The target is the small ribosomal subunit protein eS24 from an archaeon, a component of the ribosome's small subunit. Every structure and every binding outcome described here comes from a prediction model; nothing has been measured.

Target sequence: MMKIIDRRENQLLNRVELNFSVTHEGKTTPSRSELIQTVAKMEPGCKPSLVVVKKVNTRFGQALTTGVAMVYNTREAMNVEAPYVLEKHAVEKEGEKEGEKEGEGDADNSGGEN

Starting design: SKEERKIRRIRRLLRRMRRKTRRMRRLERLAIRKIRNTIRNSPKGSRRALRLIRLLIEDLARSQREHRREMRELRERIIRIALEQ

The predicted pose of the binder on its target:
């Protein structure tokens, strides 16, 4: 069961900041995707794609997971997040097919230097 | 060499500090823009506008405190690298 410990609106960053805890006795530690979906259900009008979860900490032996969820109002507001954070959350994007690439792994796109 | 690796590590930390400072400057400009927009879009003497301005300043202050903490940590790491044997 997720509980929102503290809810704060950030007018500068255009987001809601939620401190949460989840008790999960007898269950496995919730995944990032599960946390995102639960936050989206608890925050009205929230799209899971606009949720970033940070500082997730699970205490062994207590079945307790805590963390912070940032619920952005717009996708543009999410641009304040570091790229690696956005990449971690990108698994929620639609399942865009990668398959049009010819399947030779990456011999061809090795020049990804910028 | 060991010294060359230290210098590269320090340069990387300095680049990170510069990026964080540029980000903080963008946040400050954003705050100023939002405050100006709040004033422009509000009736004269609006208490709602004054409350929003207060919240924007408080939010900015939190970001500035976090930035100062991050900068201090990066400076301390640079010093530790410089003192390594």

The starting design is an 85-residue minibinder whose interface is built from two helices. Its centre is a greasy patch around the target's Leu12, which sits in a loop. From helix 1, the binder's Leu30 and Lys34 pack against Leu12, and Lys34 also hydrogen-bonds to the target backbone at Gln11 and Leu12. From helix 2, Leu52, Leu55 and Leu56 lie against Gln11, with Leu56 and Leu60 reaching Leu12. Asp59 packs on the target's Asn10 while its side chain hydrogen-bonds to the backbone of Gln11 and Leu12. Nearby, the binder's Arg62 packs on the target's Arg8, although both are positively charged. This design is the first parent.

The first design carries three replacements: valine in place of Ala31, asparagine in place of Asp59 and lysine in place of Arg62. It scores far below the parent, which is kept. In the parent, Ala31 only grazes Leu12, Asp59 holds the loop backbone and Arg62 lies against the target's Arg8. With all three changed, the model no longer settles on a placement, so there are no new contacts to compare. Losing the negative charge at 59 may hurt, but the three replacements cannot be separated.

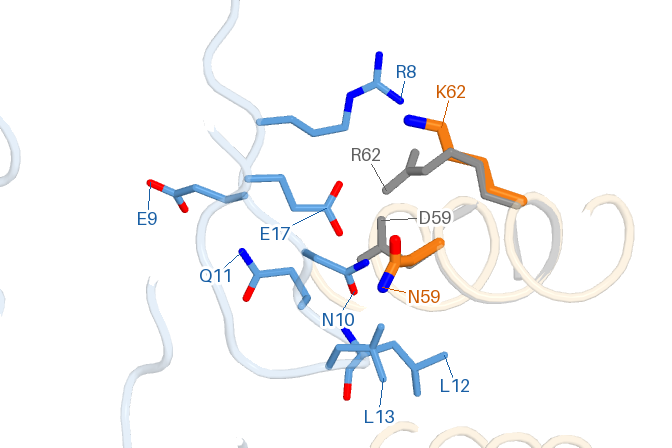
Asparagine in place of Asp59 and lysine in place of Arg62, laid onto the earlier design's pose near target residues Arg8, Asn10, Gln11 and Leu12, with old side chains gray, new ones orange and the target's residues blue. Here and below, any dashes link polar atoms that lie close in one sampled model; only those that persist from model to model count as bonds in the text.

The next design puts serine in place of Arg23 and isoleucine in place of Leu27, both on helix 1. It is predicted to bind better than the parent, and both replacements are carried forward. Leu27 has only slight contact with the target's Leu12 and Leu13, whereas Ile27 packs firmly on both. Residue 23 grazes Val80 before and after. The binder also shifts on the target. A plausible reason for the gain is the fuller hydrophobic contact at 27, though the change at 23 may contribute.

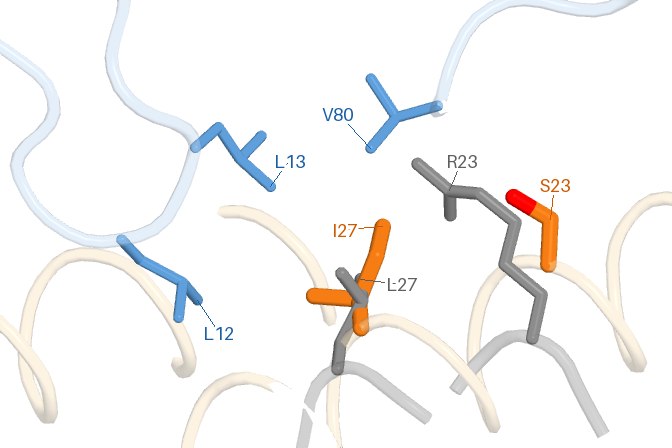
Isoleucine in place of Leu27 and serine in place of Arg23, near target residues Leu12, Leu13 and Val80.

From this new parent, a design takes methionine in place of Ala31, isoleucine in place of Leu56 and valine in place of Leu60. It comes out far behind in the prediction, and the parent stays. All three parent residues pack on the target's Leu12, and Leu56 also touches Gln11. The replacements are all hydrophobic too, but the model finds no dependable pose for them. Perhaps this crowded patch is sensitive to side-chain size and shape; which replacement matters most is unknown.

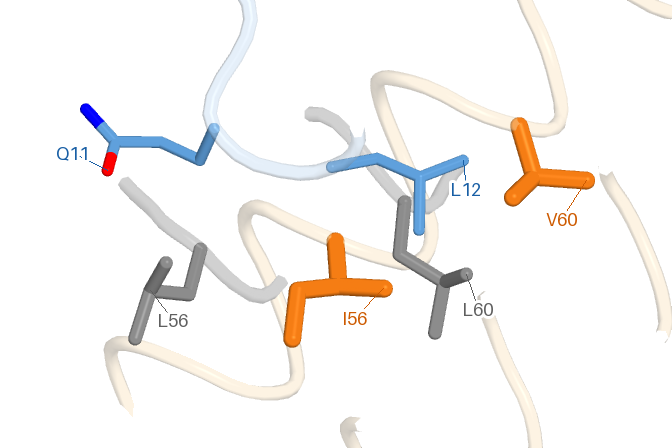
Isoleucine in place of Leu56 and valine in place of Leu60, near target residues Gln11 and Leu12.

Another design has glutamine in place of Arg19, leucine in place of Arg26 and isoleucine in place of Leu55. It is predicted to bind far better, and becomes the parent with all three replacements. Arg19 has no lasting contact with the target; Gln19 packs on Pro83 and Tyr84, and its side chain hydrogen-bonds to the backbone of Tyr84. Leu26 just reaches Asn79, and Ile55 keeps its predecessor's place on Gln11. As the pose shifts, the binder's Arg16 and Lys20 also pack on Tyr84, while Ile27 gives up Leu12. Gln19, uncharged but still polar, probably suits this mixed surface, yet the credit belongs to the group.

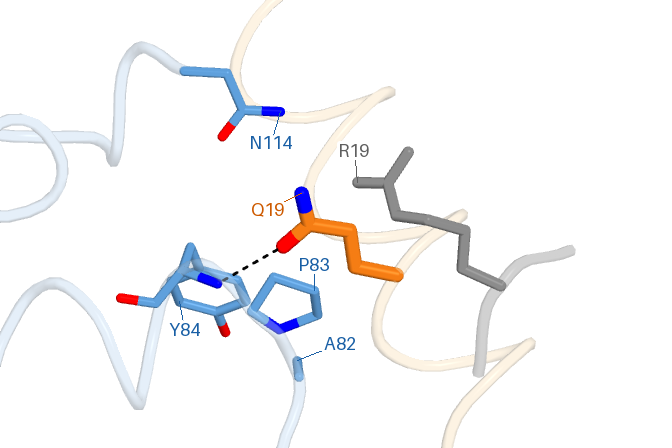
Glutamine in place of Arg19, near target residues Ala82, Pro83 and Tyr84.

On helix 2, a design now tries glutamine in place of Glu66 and glutamate in place of Arg69. It is predicted to be neutral, so the parent stays. The parent's Glu66 forms a salt bridge with the target's Lys55, while Arg69 sits near that same lysine with a like charge. In the variant, Glu69 takes over the salt bridge and Gln66 hydrogen-bonds to the target's Arg15 and Glu17. Elsewhere, Leu26 gains packing on Val80 and Lys34 loses a hydrogen bond to Asn14. The near-tie may reflect an acidic partner for Lys55 being moved rather than added.

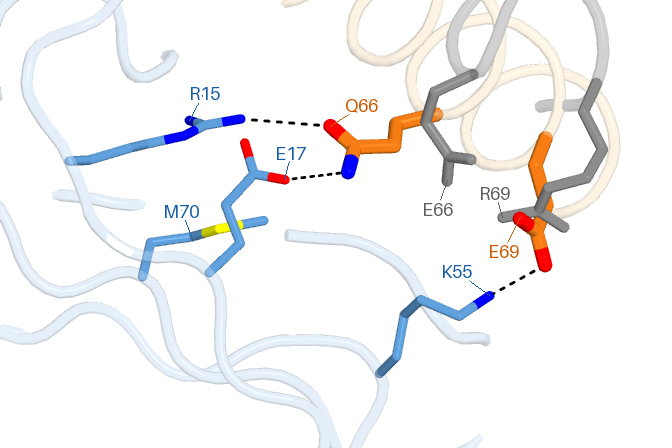
Glutamine in place of Glu66 and glutamate in place of Arg69, near target residues Arg15, Glu17 and Lys55.

Two glutamates come next, in place of Ser23 and of Asp59. The design is a far poorer predicted binder, and neither is kept. Ser23's side chain hydrogen-bonds to the backbone of Val80 in the parent; Glu23 merely grazes that residue. Glu59 still packs on Asn10 and Leu12 and gains a salt bridge with the target's Arg8, but loses the hydrogen bonds to the backbone of Gln11 and Leu12. The pose moves, and Arg16 and Gln19 lose their contacts with Pro83 and Tyr84. Both glutamates are longer than what they replace, which may be why the backbone contacts go.

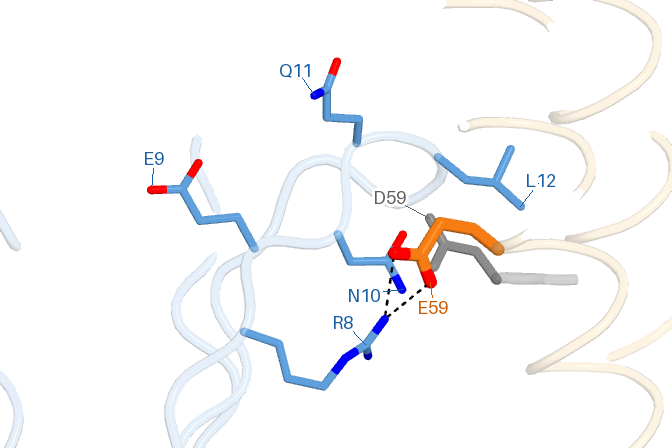
Glutamate in place of Asp59, near target residues Arg8, Asn10, Gln11 and Leu12.

A further design pairs histidine in place of Lys20 with glutamate in place of Arg69. It scores level with the parent, which remains. Lys20 packs on Ala82 and Tyr84 but sits near the target's Lys54, a like charge. His20 keeps the packing on Tyr84 and adds a hydrogen bond to it. Glu69 again pairs with Lys55, while Glu66 turns from Lys55 to the target's Arg15. An aromatic histidine is a reasonable neighbour for a tyrosine, and here it seems to match the lysine rather than surpass it.

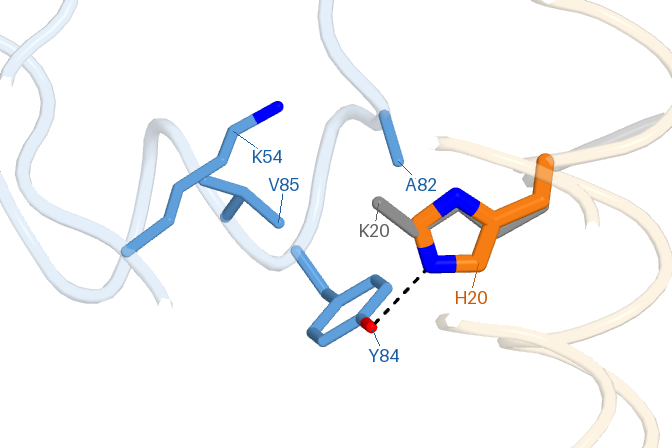
Histidine in place of Lys20, near target residues Lys54, Ala82 and Tyr84.

Helix 1 then receives threonine in place of Leu13, asparagine in place of Arg15 and aspartate in place of Ser23. The result is predicted to be strongly deleterious, and the parent stands. Binder residues 13 and 15 have no steady contact with the target before or after. Asp23, however, loses Ser23's hydrogen bond to the backbone of Val80, and Arg16 and Gln19 again let go of Pro83 and Tyr84. A negative charge at 23 may be unwelcome facing the backbone there, though the other two replacements could also play a part.

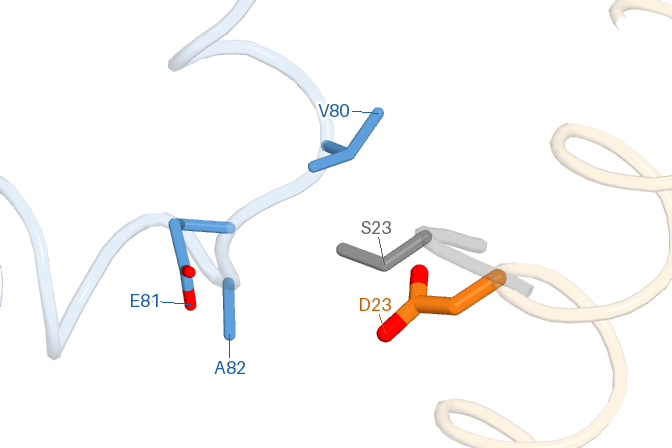
Aspartate in place of Ser23, near target residues Val80, Glu81 and Ala82.

One design combines tyrosine in place of Ile27, phenylalanine in place of Lys34 and valine in place of Leu60. It scores far below the parent and is set aside. In the parent, Ile27 packs on Leu13 and Val80, Leu60 packs on Leu12, and Lys34 both packs on Leu12 and hydrogen-bonds to the backbone of Gln11 and Leu12 and to Asn14. The model gives no reliable pose for the variant. Phenylalanine's side chain cannot make the hydrogen bonds that lysine's does, which may be part of the cost.

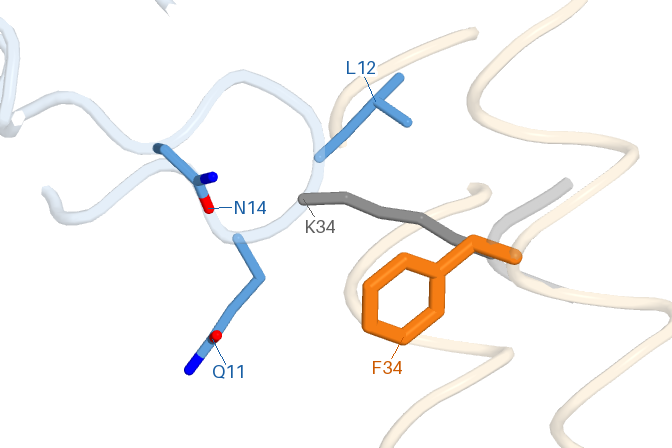
Phenylalanine in place of Lys34, laid onto the earlier design's pose near target residues Gln11, Leu12 and Asn14.

Arginine now goes in place of both Gln19 and Ser23, with glutamate in place of Gln64. This design comes out far behind the parent, which is unchanged. Arg19 leaves Pro83 and Tyr84 for a salt bridge with the target's Asp106. Arg23 keeps the hydrogen bond to Val80's backbone and packs on Ala82, but brings a like charge close to Lys54. Residue 64 touches nothing steadily in either design. Arg16 and Lys20 also lose Tyr84, so the added positive charge may be disturbing this end of the interface.

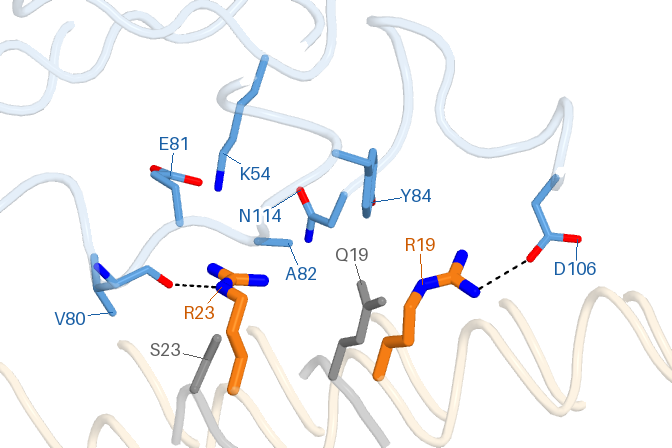
Arginine in place of Ser23 and of Gln19, near target residues Lys54, Val80, Ala82, Tyr84 and Asp106.

The following design has asparagine in place of Arg15, tyrosine in place of Arg62 and valine in place of Ser63. It is predicted to be neutral, and the parent holds. The parent's Arg62 packs on the target's Arg8 despite the like charge and forms a salt bridge with Glu17. Tyr62 still packs on Arg8 and hydrogen-bonds to Glu17. Asp59 gains a salt bridge with Arg8, while Lys34 loses Asn14. Tyrosine, both aromatic and polar, plausibly fills much of arginine's role here.

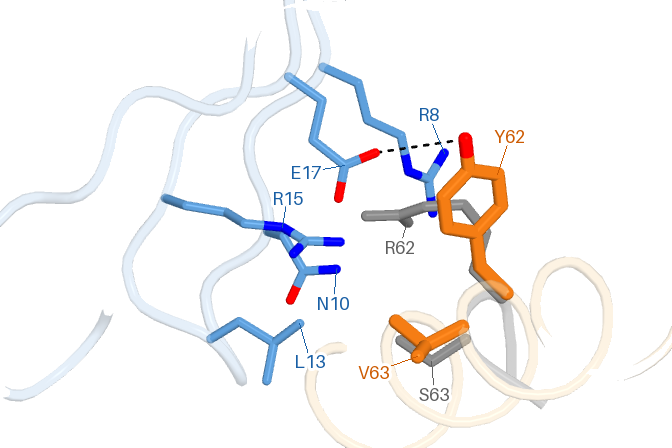
Tyrosine in place of Arg62 and valine in place of Ser63, near target residues Arg8, Asn10, Leu13 and Glu17.

Histidine in place of Lys20 and glutamate in place of Arg69 return, now joined by isoleucine in place of Leu30. Again the design matches the parent in the prediction, and nothing is carried forward. His20 packs on and hydrogen-bonds to Tyr84, Glu69 pairs with Lys55, and Ile30 packs on Leu12 as Leu30 does. Two hydrophobic side chains of equal size seem interchangeable at 30.

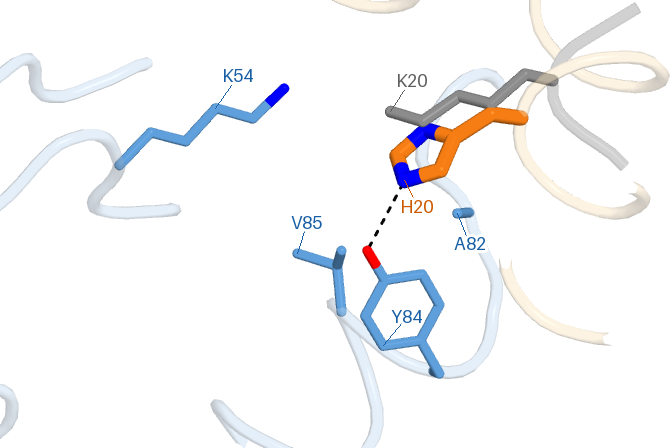
Histidine in place of Lys20, near target residues Lys54, Ala82 and Tyr84.

A design with arginine in place of Leu52 and glutamate in place of Arg69 also ends about even with the parent, which stays. Leu52 has no steady target contact in this parent, while Arg52 hydrogen-bonds to Gln11. Glu69 this time only skims Lys55 instead of forming a clear salt bridge. The new polar contact at 52 brings no visible gain, and the contacts do not say why.

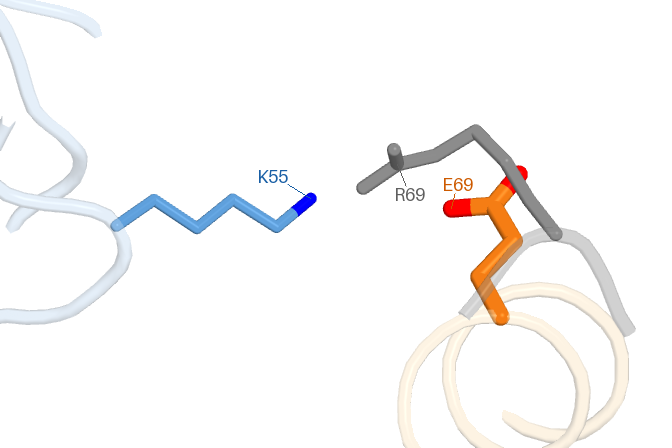
Glutamate in place of Arg69, near target residue Lys55.

Three replacements follow: lysine in place of the binder's Arg8, valine in place of Gln19 and glutamine in place of Asp59. The design is predicted to bind worse, and the parent is retained. Binder residue 8 has no steady contact either way. Val19 packs on Ala82 and Tyr84 but loses the hydrogen bond to Tyr84's backbone. Gln59 keeps those to Gln11 and Leu12 and even adds others, to Gln11's side chain and Glu9's backbone. Yet Ile55 and Leu60 lose their packing on Gln11 and Leu12. The weakened hydrophobic contact may outweigh the extra hydrogen bonds.

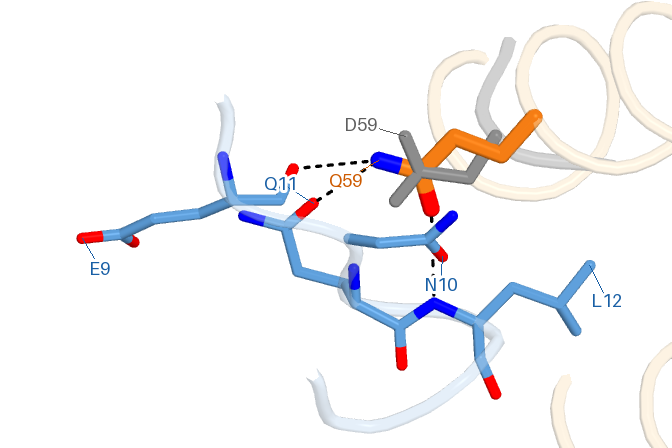
Glutamine in place of Asp59, near target residues Glu9, Asn10, Gln11 and Leu12.

Asparagine in place of Leu13 and isoleucine in place of Leu30 make the next design, which is predicted to be neutral; the parent stays. Binder residue 13 remains away from the target. Ile30 now only brushes Leu12 and Val80, while Leu26 gains packing on Val80. That gain may offset the looser contact at 30.

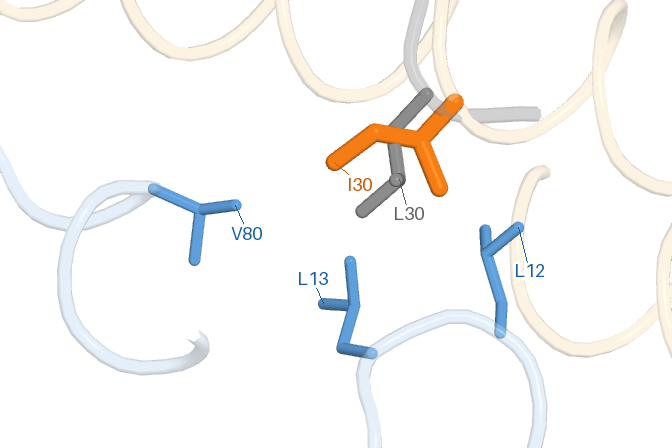
Isoleucine in place of Leu30, near target residues Leu12, Leu13 and Val80.

Finally, a design takes valine in place of Gln19 and glutamate in place of Arg62. It is a poorer predicted binder, and the parent is kept. Val19 packs on Ala82 and Tyr84 without Gln19's hydrogen bond, and Lys20 loses Tyr84. Glu62 forms a salt bridge with the target's Arg8 but now sits near Glu17 with a like charge. Valine's inability to hydrogen-bond through its side chain is a likely cost, though the share due to 62 is unclear.

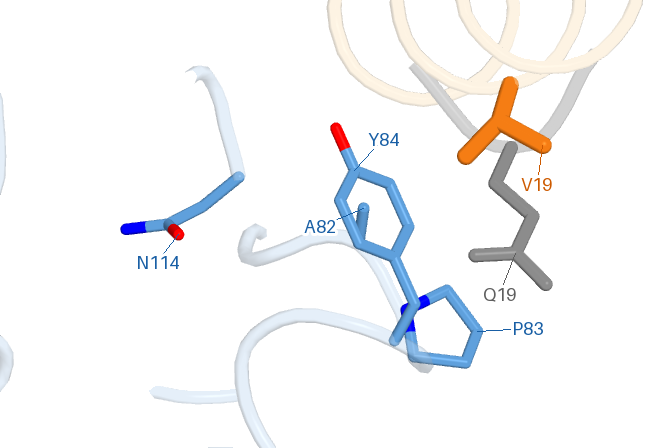
Valine in place of Gln19, near target residues Ala82, Pro83 and Tyr84.

The best design overall is therefore the parent that gained Gln19, Leu26 and Ile55 on top of Ser23 and Ile27. It is predicted to bind far better than the starting design.

Final design: SKEERKIRRIRRLLRRMRQKTRSMRLIERLAIRKIRNTIRNSPKGSRRALRLIRILIEDLARSQREHRREMRELRERIIRIALEQ

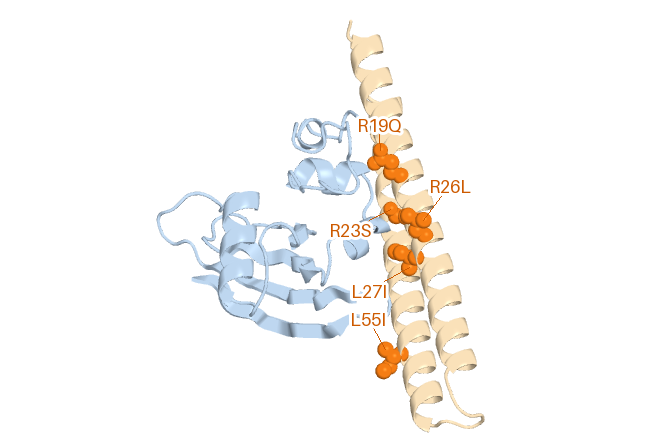
The whole final complex, with the target pale blue, the binder pale orange and the side chains that differ from the start shown as orange spheres.

What does this target want from a binder? The predictions favor a hydrophobic cluster around Leu12, Leu13 and Val80, supplied by binder positions 27, 30, 31, 56 and 60. Position 30 accepts leucine or isoleucine. Keeping Ala31, Leu56 and Leu60 is the cautious choice, since designs that change them fare far worse, though always alongside other replacements.

Around that cluster, side chains that reach the target's backbone look valuable. Asp59 and Lys34 serve the Gln11 and Leu12 loop, and designs replacing either one score lower. Ser23 serves Val80; glutamate, aspartate and arginine there all appear in designs that fall far behind. Gln19 serves Tyr84 while packing beside it, and both arginine and valine at 19 accompany losses. None of these positions is tested alone, so the pattern is suggestive rather than proven.

Charge needs matching to the neighbourhood. Lys55 favors an acidic partner, which position 66 or 69 can provide, but moving or adding one there brings no predicted gain. Position 62 does well with arginine or tyrosine, both of which engage Glu17; glutamate there is doubtful. Position 20 tolerates lysine or histidine beside Tyr84. The main things to avoid are extra charge at 19 or 23, and trading a backbone hydrogen bond for a new salt bridge: in these predictions, a new contact by itself does not make a better design.